Interviewer: The target is a dienelactone hydrolase family protein from Myxococcota: MRGADVTIPGDASHGDASSPAYANVPAGATRGMVVIHEIFGRQPDIDRVVDRFATRGYAAVAPDLFHEGALRCIRAVMSAMSSGVEVAPVRRALRARQWLCDQAGLSAPQVGIIGFCFGGGFALLAGPGWGAVSTNYGEVPPTERMRGIGPVIGCYGGRDLPFRAKGALLTERLAPLGVVPEVHTFPSAGHAFLTEGDHPVATVLTWPMLHAGYDPLSAPEAWSKIEAFFDRTLSPKTDGAAK

The starting design is a 70-residue minibinder: RRRRRRRGRNYDDFFDIFDDVFDEDDLRSFNPDDIIAVVFYNYFLFLLLDDDDDLKDALRAQKRALKRRQ

Folding the sequences together gives this model.
């Protein structure tokens, strides 16, 4: 089952323009997922993640956070990790969640957020107020930025030099908030091991640091853990009033 | 040679270093995908290196390489 391109209305109260997204909303979806792309923007591999969740019965959407400029978005997000100021990319993720809720009759506790690389750090930064969070080989914000965050799963590659210790950092920074994340580190995996991106020049140039690329040894197991995590932590919507 | 080695680096510090090497004219003239690749690569160097001058040198070399491709 393939999804479609859609337009997500911006937050008019902040003057935010509408932005494109890729969405797949199966009939009868009881949970939702917002998918946050990597630093290269929305690519076909991210659309496949949306379709993966839709195949499992989730209403899913991947907003294009780079619509008004990739570098502008990256700067804003990285600055917000320090300052805590609300930035337009976070508002866009919230509008994507609201769009899913409107399309599938969901509420916020039924919708998770998952992100990869850049999107992994973003998912934690935006994570307070979401039903559950999956962060994958990304930055970890300061503890105060994550206050109010719900359940968290983190996946990391053991050959990903800048990020292989971030799972321990995640656990350390969530501890004062009373949150214990589910953390997995996969020894054979490098950076971006969960998605089938095609960035050969970047892969070669970063190889000594990242060992970047889809890892068929680790990725099936990691996806199984992520999917089980969301099935456990997101409350499915019910079809009506209590019995 | 006095260096500030108090805490870890601020998340904004990367862009202070990047902006010393790539100005607005550069951002307008280079391919945006190349700029994002430079940011991607050098953020990981920033996480692994502890010397801002080493990162500036790497960025300068990459900028020279981008100019040669034009």
């Amino acid at each position: 089952m393939r999804g479609a391109d859609v337009t997500i209305p911006g937050d008019a109260s902040h003057g935010d323009a509408s932005s494109p997204a890729y969405a797949n909303v199966p009939a009868g979806a009881t949970r939702g997922m917002v998918v946050i792309h990597e630093i290269f923007g929305r690519q076909p591999d991210i659309d496949r993640v949306v379709d993966r969740f839709a195949t499992r019965g989730y209403a899913a959407v991947a907003p294009d956070l780079f619509h008004e400029g990739a570098l502008r978005c990256i700067r804003a997000v990285m600055s917000a990790m320090s300052s805590g100021v609300e930035v337009a990319p976070v508002r866009r993720a919230l509008r994507a969640r609201q769009w899913l809720c409107d399309q599938a009759g969901l509420s916020a506790p039924q919708v998770g957020i998952i992100g990869f690389c850049f999107g992994g750090g973003f998912a934690l930064l935006a994570g307070p107020g979401w039903g559950a969070v999956s962060t994958n080989y990304g930055e970890v914000p300061p503890t105060e930025r994550m206050r109010g965050i719900g359940p968290v799963i983190g996946c990391y590659g053991g050959r990903d030099l800048p990020f292989r210790a971030k799972g321990a950092l995640l656990t350390e920074r969530l501890a004062p908030l009373g949150v214990v994340p589910e953390v997995h580190t996969f020894p054979s995996a490098g950076h971006a091991f969960l998605t089938e991106g095609d960035h050969p020049v970047a892969t070669v140039l970063t190889w000594p640091m990242l060992h970047a690329g889809y890892d068929p040894l680790s990725a099936p197991e990691a996806w199984s853990k992520i999917e089980a995590f969301f099935d456990r932590t997101l409350s499915p919507k019910t079809d009506g009033a209590a019995k | 040679r006095r260096r500030r080695r108090r805490r870890g680096r601020n998340y904004d510090d990367f862009f202070d270093i990047f902006d010393d090497v790539f100005d607005e004219d550069d951002l307008r003239s280079f391919n945006p995908d190349d700029i994002i690749a430079v940011v991607f690569y050098n953020y990981f160097l920033f996480l692994l290196l502890d010397d801002d001058d080493d990162l500036k040198d790497a960025l300068r070399a990459q900028k020279r390489a981008l100019k040669r491709r034009q």

How does it sit?

Designer: Its third helix lays Phe40, Tyr41, Phe44 and Leu48 against a largely nonpolar surface that includes the target's Pro162, Phe163, Met209 and Leu210. Its first helix brings Tyr11, Phe15 and Asp19 to the target helix carrying Arg75 and Met78. Every structure and binding effect here is a computed estimate, not a measurement.

Interviewer: Assume the binder takes Phe15 to Glu, Ile35 to Val and Tyr41 to Gln. Phe15 rests on the target's Leu71, Ile74 and Arg75, Ile35 grazes Leu71, and Tyr41 covers Leu205, Thr206 and Met209. Is binding predicted to drop?

Designer: Yes, steeply, and no reliable pose emerges. Replacing aromatic rings with polar groups probably costs nonpolar packing, though the changes can't be judged separately.

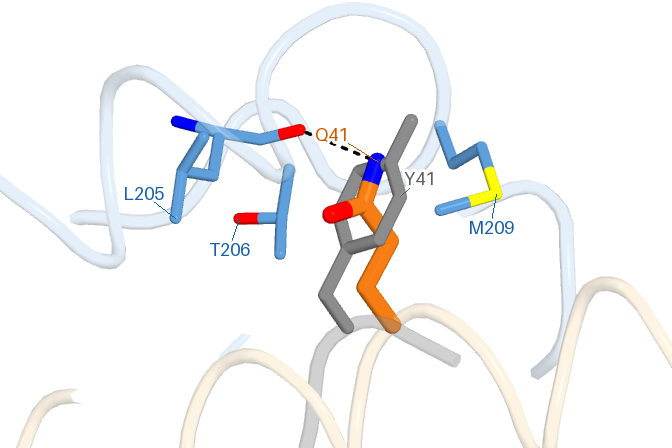
Tyr41 to Gln by the target's Leu205, Thr206 and Met209, with the old side chain gray, the new one orange and target residues blue. Dashes in these pictures mark polar contacts in a single prediction; the discussion ignores those that don't recur across predictions.

Interviewer: Take Asp12 to Thr, at the edge of the target's Met78, Ser79 and Ser82, with Phe15 to Tyr, on its Leu71, Ile74 and Arg75. Does predicted binding weaken or strengthen?

Designer: It weakens greatly, leaving the placement uncertain. The added hydroxyl may suit that greasy patch poorly, or branched threonine may disturb the helix.

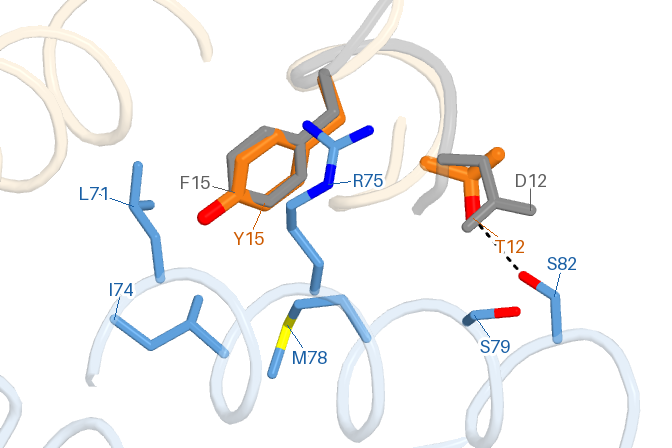
Phe15 to Tyr and Asp12 to Thr near the target's Leu71, Arg75 and Met78.

Interviewer: Binder Tyr11 lies against the target's Met78, Met81 and Glu139 and hydrogen-bonds to the Val140 backbone. Sort Tyr11 to Pro: stronger binder, weaker binder or no change?

Designer: Stronger, as predicted, so this candidate becomes the incumbent. Proline keeps the contact with Met78 and Glu139 but gives up the hydrogen bond. Its rigid ring may steady the start of the first helix, where proline is well tolerated.

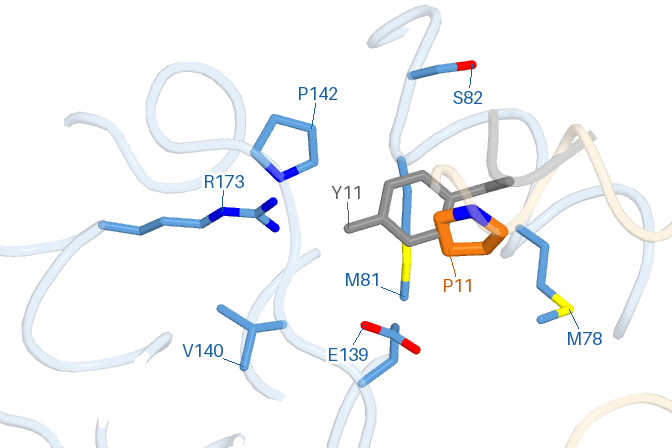
Tyr11 to Pro beside the target's Met78, Met81 and Glu139.

Interviewer: Next come Asp12 to Gly, Tyr43 to Met and Leu47 to Asn. Asp12 now touches the target's Ser79, Tyr43 meets Met78 and hydrogen-bonds to Glu139, and Leu47 sits on Pro162 and Phe163. Is affinity expected to increase?

Designer: Yes, an increase is expected, and all three carry forward. Asn47 hydrogen-bonds to the target's Glu139 and Lys166 while still touching Pro162, Met43 stays on Met78, and Gly12 makes only light contact. An amide plausibly suits those charged neighbours better than leucine, but no change earns the credit alone.

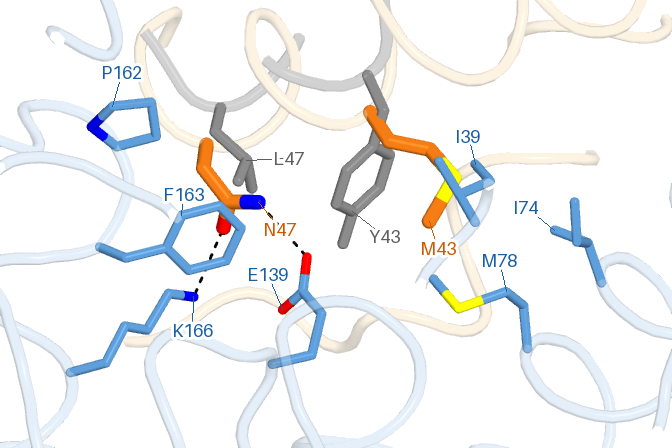
Leu47 to Asn and Tyr43 to Met among the target's Met78, Glu139, Pro162 and Lys166.

Interviewer: Assume Gly12 to Leu and Phe44 to Tyr. Gly12 skims the target's Met78, Met81 and Ser82, while Phe44 nestles among Cys117, Pro162, Phe163, His191, Thr206, Met209 and Leu210. Is binding predicted to drop?

Designer: Yes, sharply, with no dependable pose. Both changes add bulk close to the target, so crowding at either could be responsible.

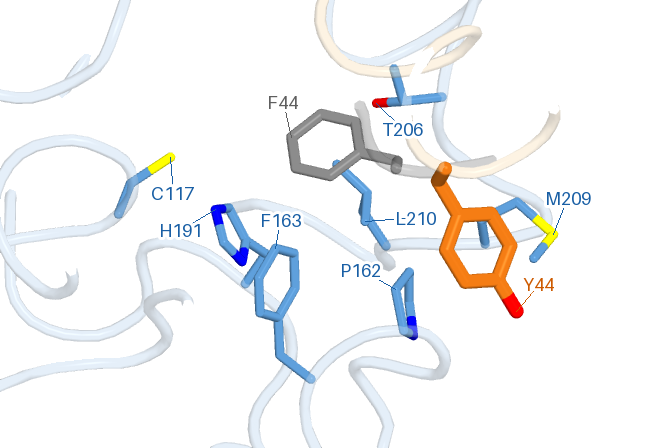
Phe44 to Tyr amid the target's Cys117, Phe163, His191 and Leu210.

Interviewer: In the incumbent, Pro11 contacts the target's Met78, Met81 and Glu139. Does Pro11 to Asn weaken or strengthen binding?

Designer: It weakens it greatly in the prediction. Asn11 finds no lasting partner, and the preceding binder loop loses its hold on the target's Ser82, Pro142 and Arg173. That fits the idea that proline helps position the loop.

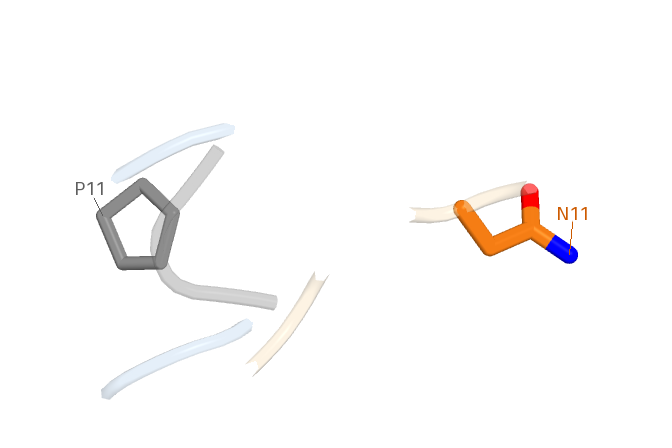
Pro11 to Asn, with the old binder laid onto the new pose and no target residue near enough to draw.

Interviewer: How would you sort Phe44 to Glu, in the pocket around the target's Phe163, His191 and Leu210: stronger, weaker or unchanged?

Designer: A weaker predicted binder. Glutamate still reaches the target's Phe163, Met209 and Leu210 but loses the rest of the pocket. Putting a charge in such nonpolar surroundings is probably costly.

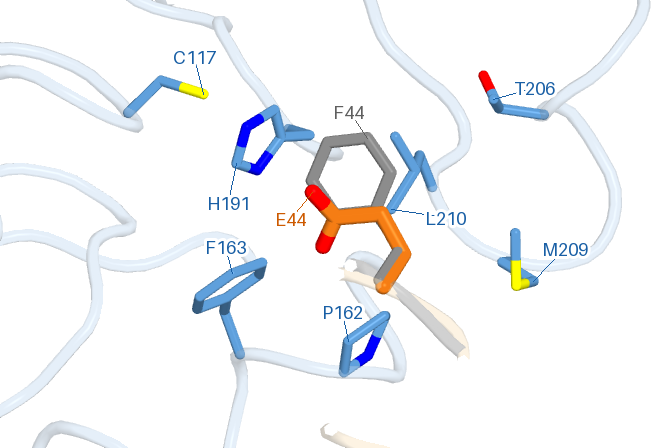
Phe44 to Glu near the target's Phe163, Met209 and Leu210.

Interviewer: Binder Arg9, in the loop, hydrogen-bonds through its backbone to the target's Arg173. Is Arg9 to Lys expected to increase affinity?

Designer: No; little change is expected, and the incumbent stays. Lys9 only brushes Arg173, but it preserves the charge, and the side chain seems to matter little in this swap.

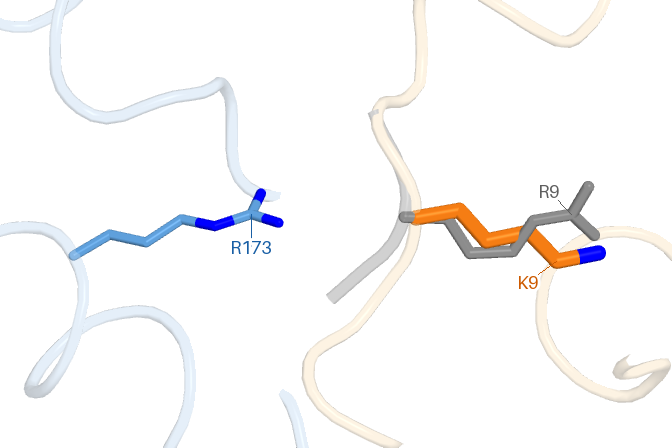
Arg9 to Lys beside the target's Arg173.

Interviewer: Assume Leu48 to Thr, where leucine covers the target's Leu161, Pro162 and Met209. Is binding predicted to drop?

Designer: Yes, it's predicted to drop. Threonine loses Leu161 and hardly reaches the other two. It is probably too short and polar for this patch.

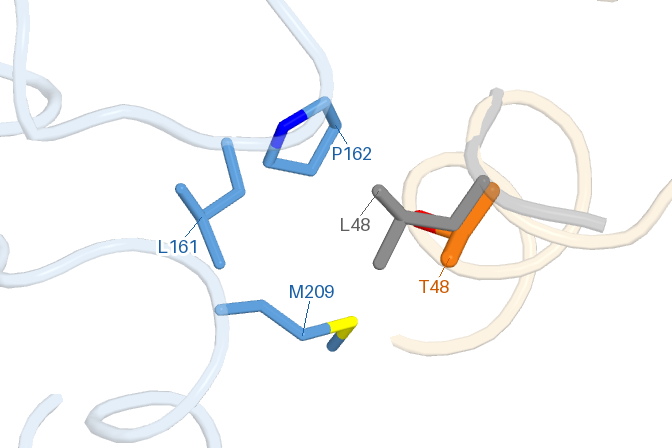
Leu48 to Thr by the target's Leu161, Pro162 and Met209.

Interviewer: Back in the pocket by the target's Cys117, Phe163 and His191, does Phe44 to Arg weaken or strengthen binding?

Designer: Modelled binding weakens. Arginine lies along the target's Pro162, Phe163, Met209 and Leu210 but loses Cys117, His191 and Thr206. Taken with glutamate, this suggests the pocket dislikes either charge.

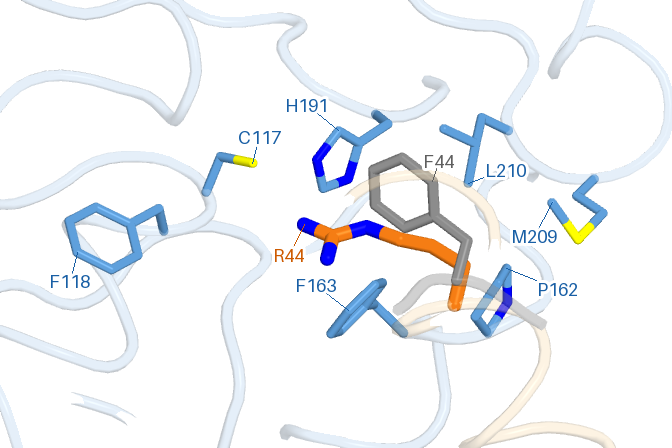
Phe44 to Arg among the target's Pro162, Phe163, Met209 and Leu210.

Interviewer: Consider Pro11 to Ala, Leu27 to Met and Ile35 to Val. Pro11 meets the target's Met78, Met81 and Glu139, while Leu27 grazes Arg75 and Ile35 grazes Leu71. Stronger, weaker or unchanged?

Designer: Much weaker, by prediction. Ala11 still touches Met78 and Glu139, and the other two remain marginal, but binder Gly8 loses its backbone bond to the target's Arg173. Lost proline rigidity is a plausible cause, though it isn't isolated here.

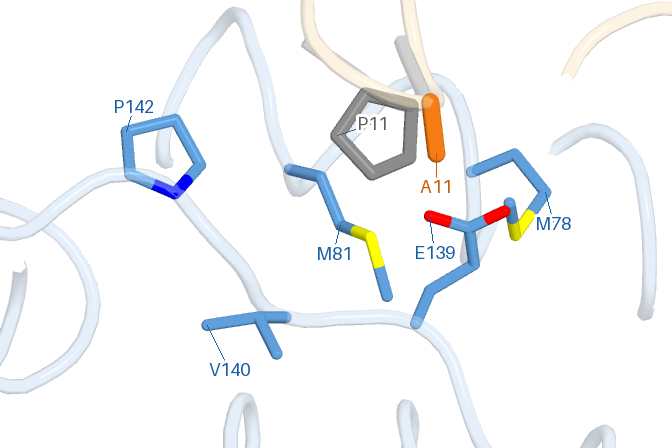
Pro11 to Ala near the target's Met78, Met81 and Glu139.

Interviewer: Now Phe40 to Tyr with Phe44 to Ala. The binder's Phe40 touches the target's Ile39 and Phe40, and Phe44 fills the pocket by His191. Is affinity expected to increase?

Designer: Yes, an increase is expected, making this the incumbent. Tyr40 keeps those partners and adds the target's His191, Ala202, Thr206 and Leu210, while Ala44 sits against Pro162, Met209 and Leu210. Tyrosine takes over some of Phe44's former contacts, so alanine may be making room for it. Neither change is tested alone.

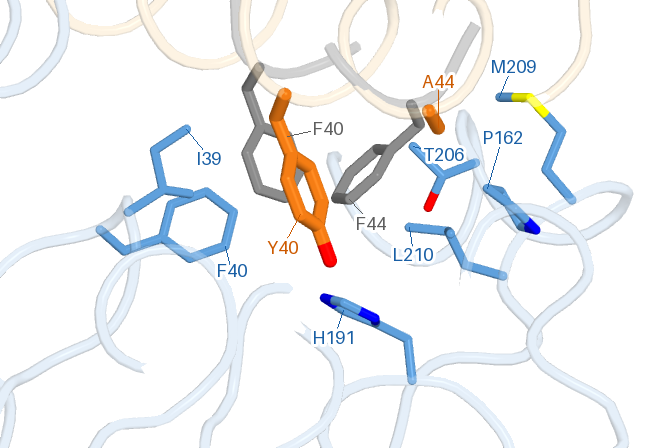
Phe40 to Tyr and Phe44 to Ala by the target's Ile39, His191, Thr206 and Leu210.

Interviewer: Binder Asp19 forms a salt bridge with the target's Arg75. Assume Asp19 to Tyr. Is binding predicted to drop?

Designer: Yes, by a wide margin. Tyrosine lies against Arg75 and hydrogen-bonds to it, but that apparently can't replace the pairing of opposite charges.

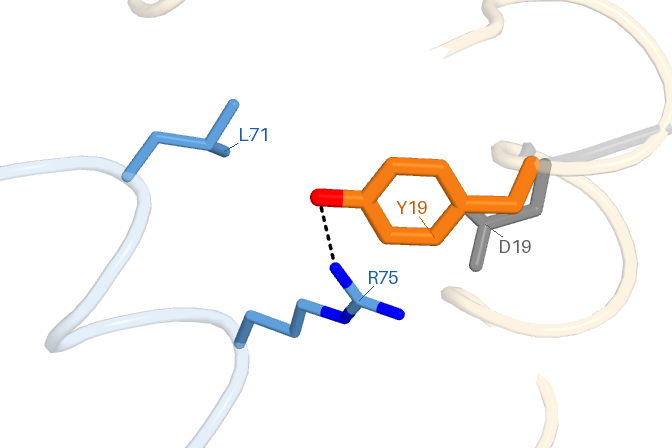
Asp19 to Tyr near the target's Leu71 and Arg75.

Interviewer: Take Asn10 to Thr, Leu45 to Met and Ala58 to Phe. Asn10 hydrogen-bonds to the target's Ser82 and touches Pro142, Leu45 meets Met209, and Ala58 has no regular partner. Does binding weaken or strengthen?

Designer: It's predicted to weaken. Thr10 and Met45 keep the same partners and Phe58 gains none, but binder Gly8 and Arg9 lose their backbone bonds to the target's Arg173. The loop may have shifted, though which change does it is unclear.

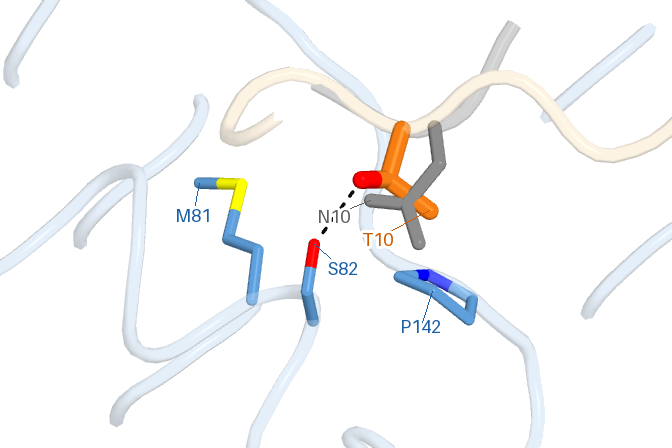
Asn10 to Thr by the target's Met81, Ser82 and Pro142.

Interviewer: Sort Phe15 to Thr with Lys56 to Ile. Phe15 spans the target's Leu71, Ile74, Arg75 and Met78, and Lys56 makes no consistent contact. Stronger, weaker or unchanged?

Designer: A weaker binder is predicted. Thr15 only skims Arg75, Met78 and Ser79, and Ile56 stays off the interface. Losing the broad nonpolar ring is the likelier cause.

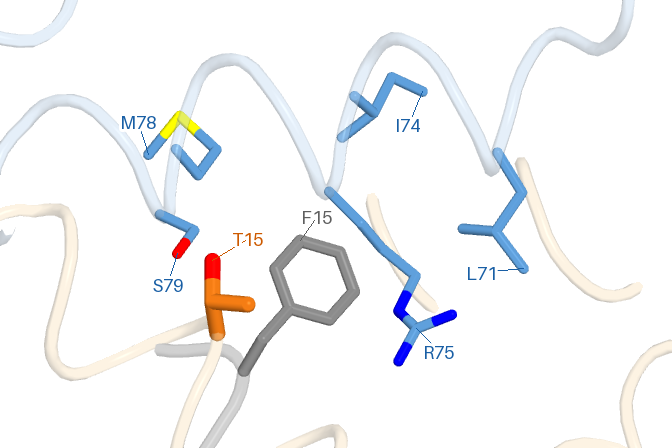
Phe15 to Thr near the target's Leu71, Ile74, Arg75 and Met78.

Interviewer: Is Leu48 to Met, on the target's Leu161, Pro162 and Met209, expected to increase affinity?

Designer: No; about the same is expected, so leucine stays. Methionine keeps those partners, presumably because it has the reach and greasy character that threonine lacks.

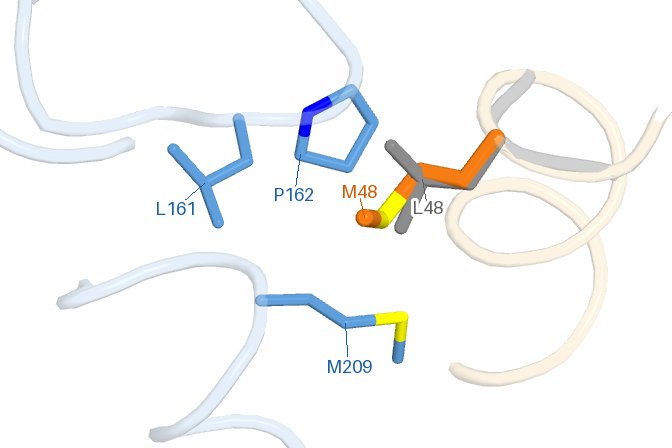
Leu48 to Met against the target's Leu161, Pro162 and Met209.

Interviewer: Assume Gly12 to Lys, Phe18 to Ile and Ala44 to Thr. Gly12 skims the target's Met78, Met81 and Ser82, Phe18 brushes Arg75, and Ala44 meets Pro162, Met209 and Leu210. Is binding predicted to drop?

Designer: Yes, heavily, and no trustworthy pose remains. Lysine or threonine could crowd a close fit, but without a pose that is only a guess.

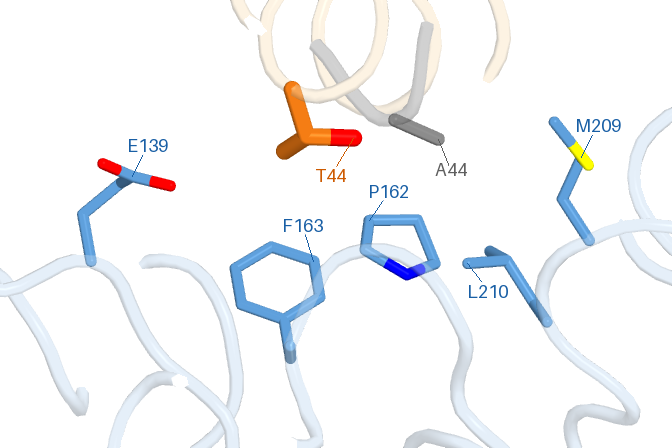
Ala44 to Thr near the target's Pro162, Met209 and Leu210.

Interviewer: In this incumbent, Arg9 still has its backbone bond to the target's Arg173. Does Arg9 to Lys weaken or strengthen binding here?

Designer: Neither; predicted binding is about steady, and arginine stays. Lys9 keeps the bond, which makes sense for an interaction through the backbone.

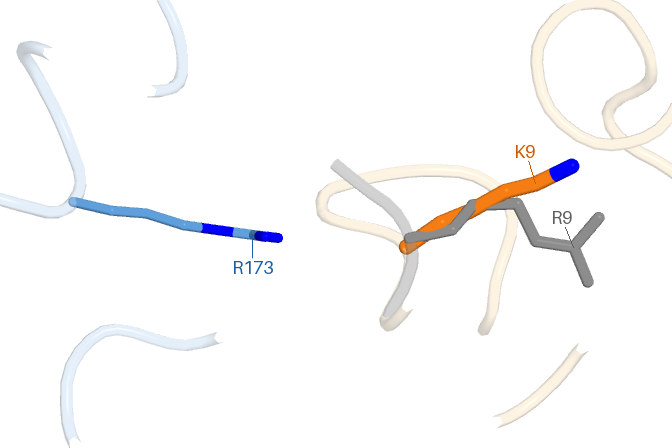
Arg9 to Lys next to the target's Arg173.

Interviewer: Which design comes out best?

Designer: The one combining Tyr11 to Pro, Asp12 to Gly, Phe40 to Tyr, Tyr43 to Met, Phe44 to Ala and Leu47 to Asn. It is predicted to bind far better than the start, with a confidently modelled interface: RRRRRRRGRNPGDFFDIFDDVFDEDDLRSFNPDDIIAVVYYNMALFNLLDDDDDLKDALRAQKRALKRRQ

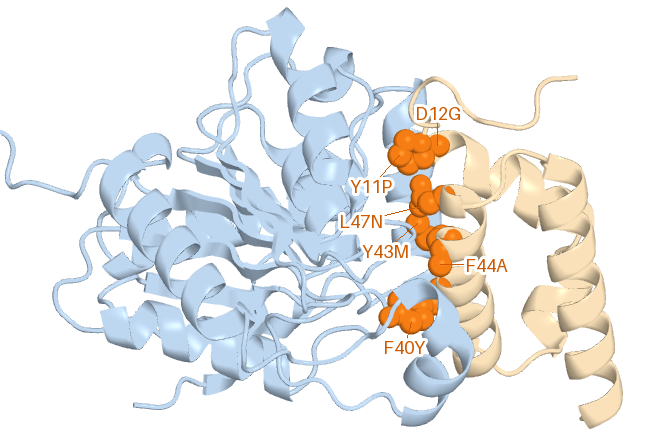
The final complex, with the target pale blue, the binder pale orange and side chains that differ from the start as orange spheres.

Interviewer: What does this target want from a binder?

Designer: On the binder's first helix, the predictions favor proline at 11, phenylalanine at 15 over the target's Leu71 and Ile74, and aspartate at 19 opposite Arg75. They also favor a preceding loop that keeps its backbone bonds to the target's Arg173.

On the third helix, they favor Tyr40 paired with a small Ala44, Tyr41 over the target's Leu205 and Met209, and leucine or methionine at 48. Asn47, facing the target's Glu139 and Lys166, is favored in company with Met43 and Gly12.

They argue against a charge at binder position 44, a short polar residue at 11 or 48, and losing the negative charge at 19. Less certainly, since those changes never come alone, they discourage bulk at 12 and polar replacements at 15 or 41.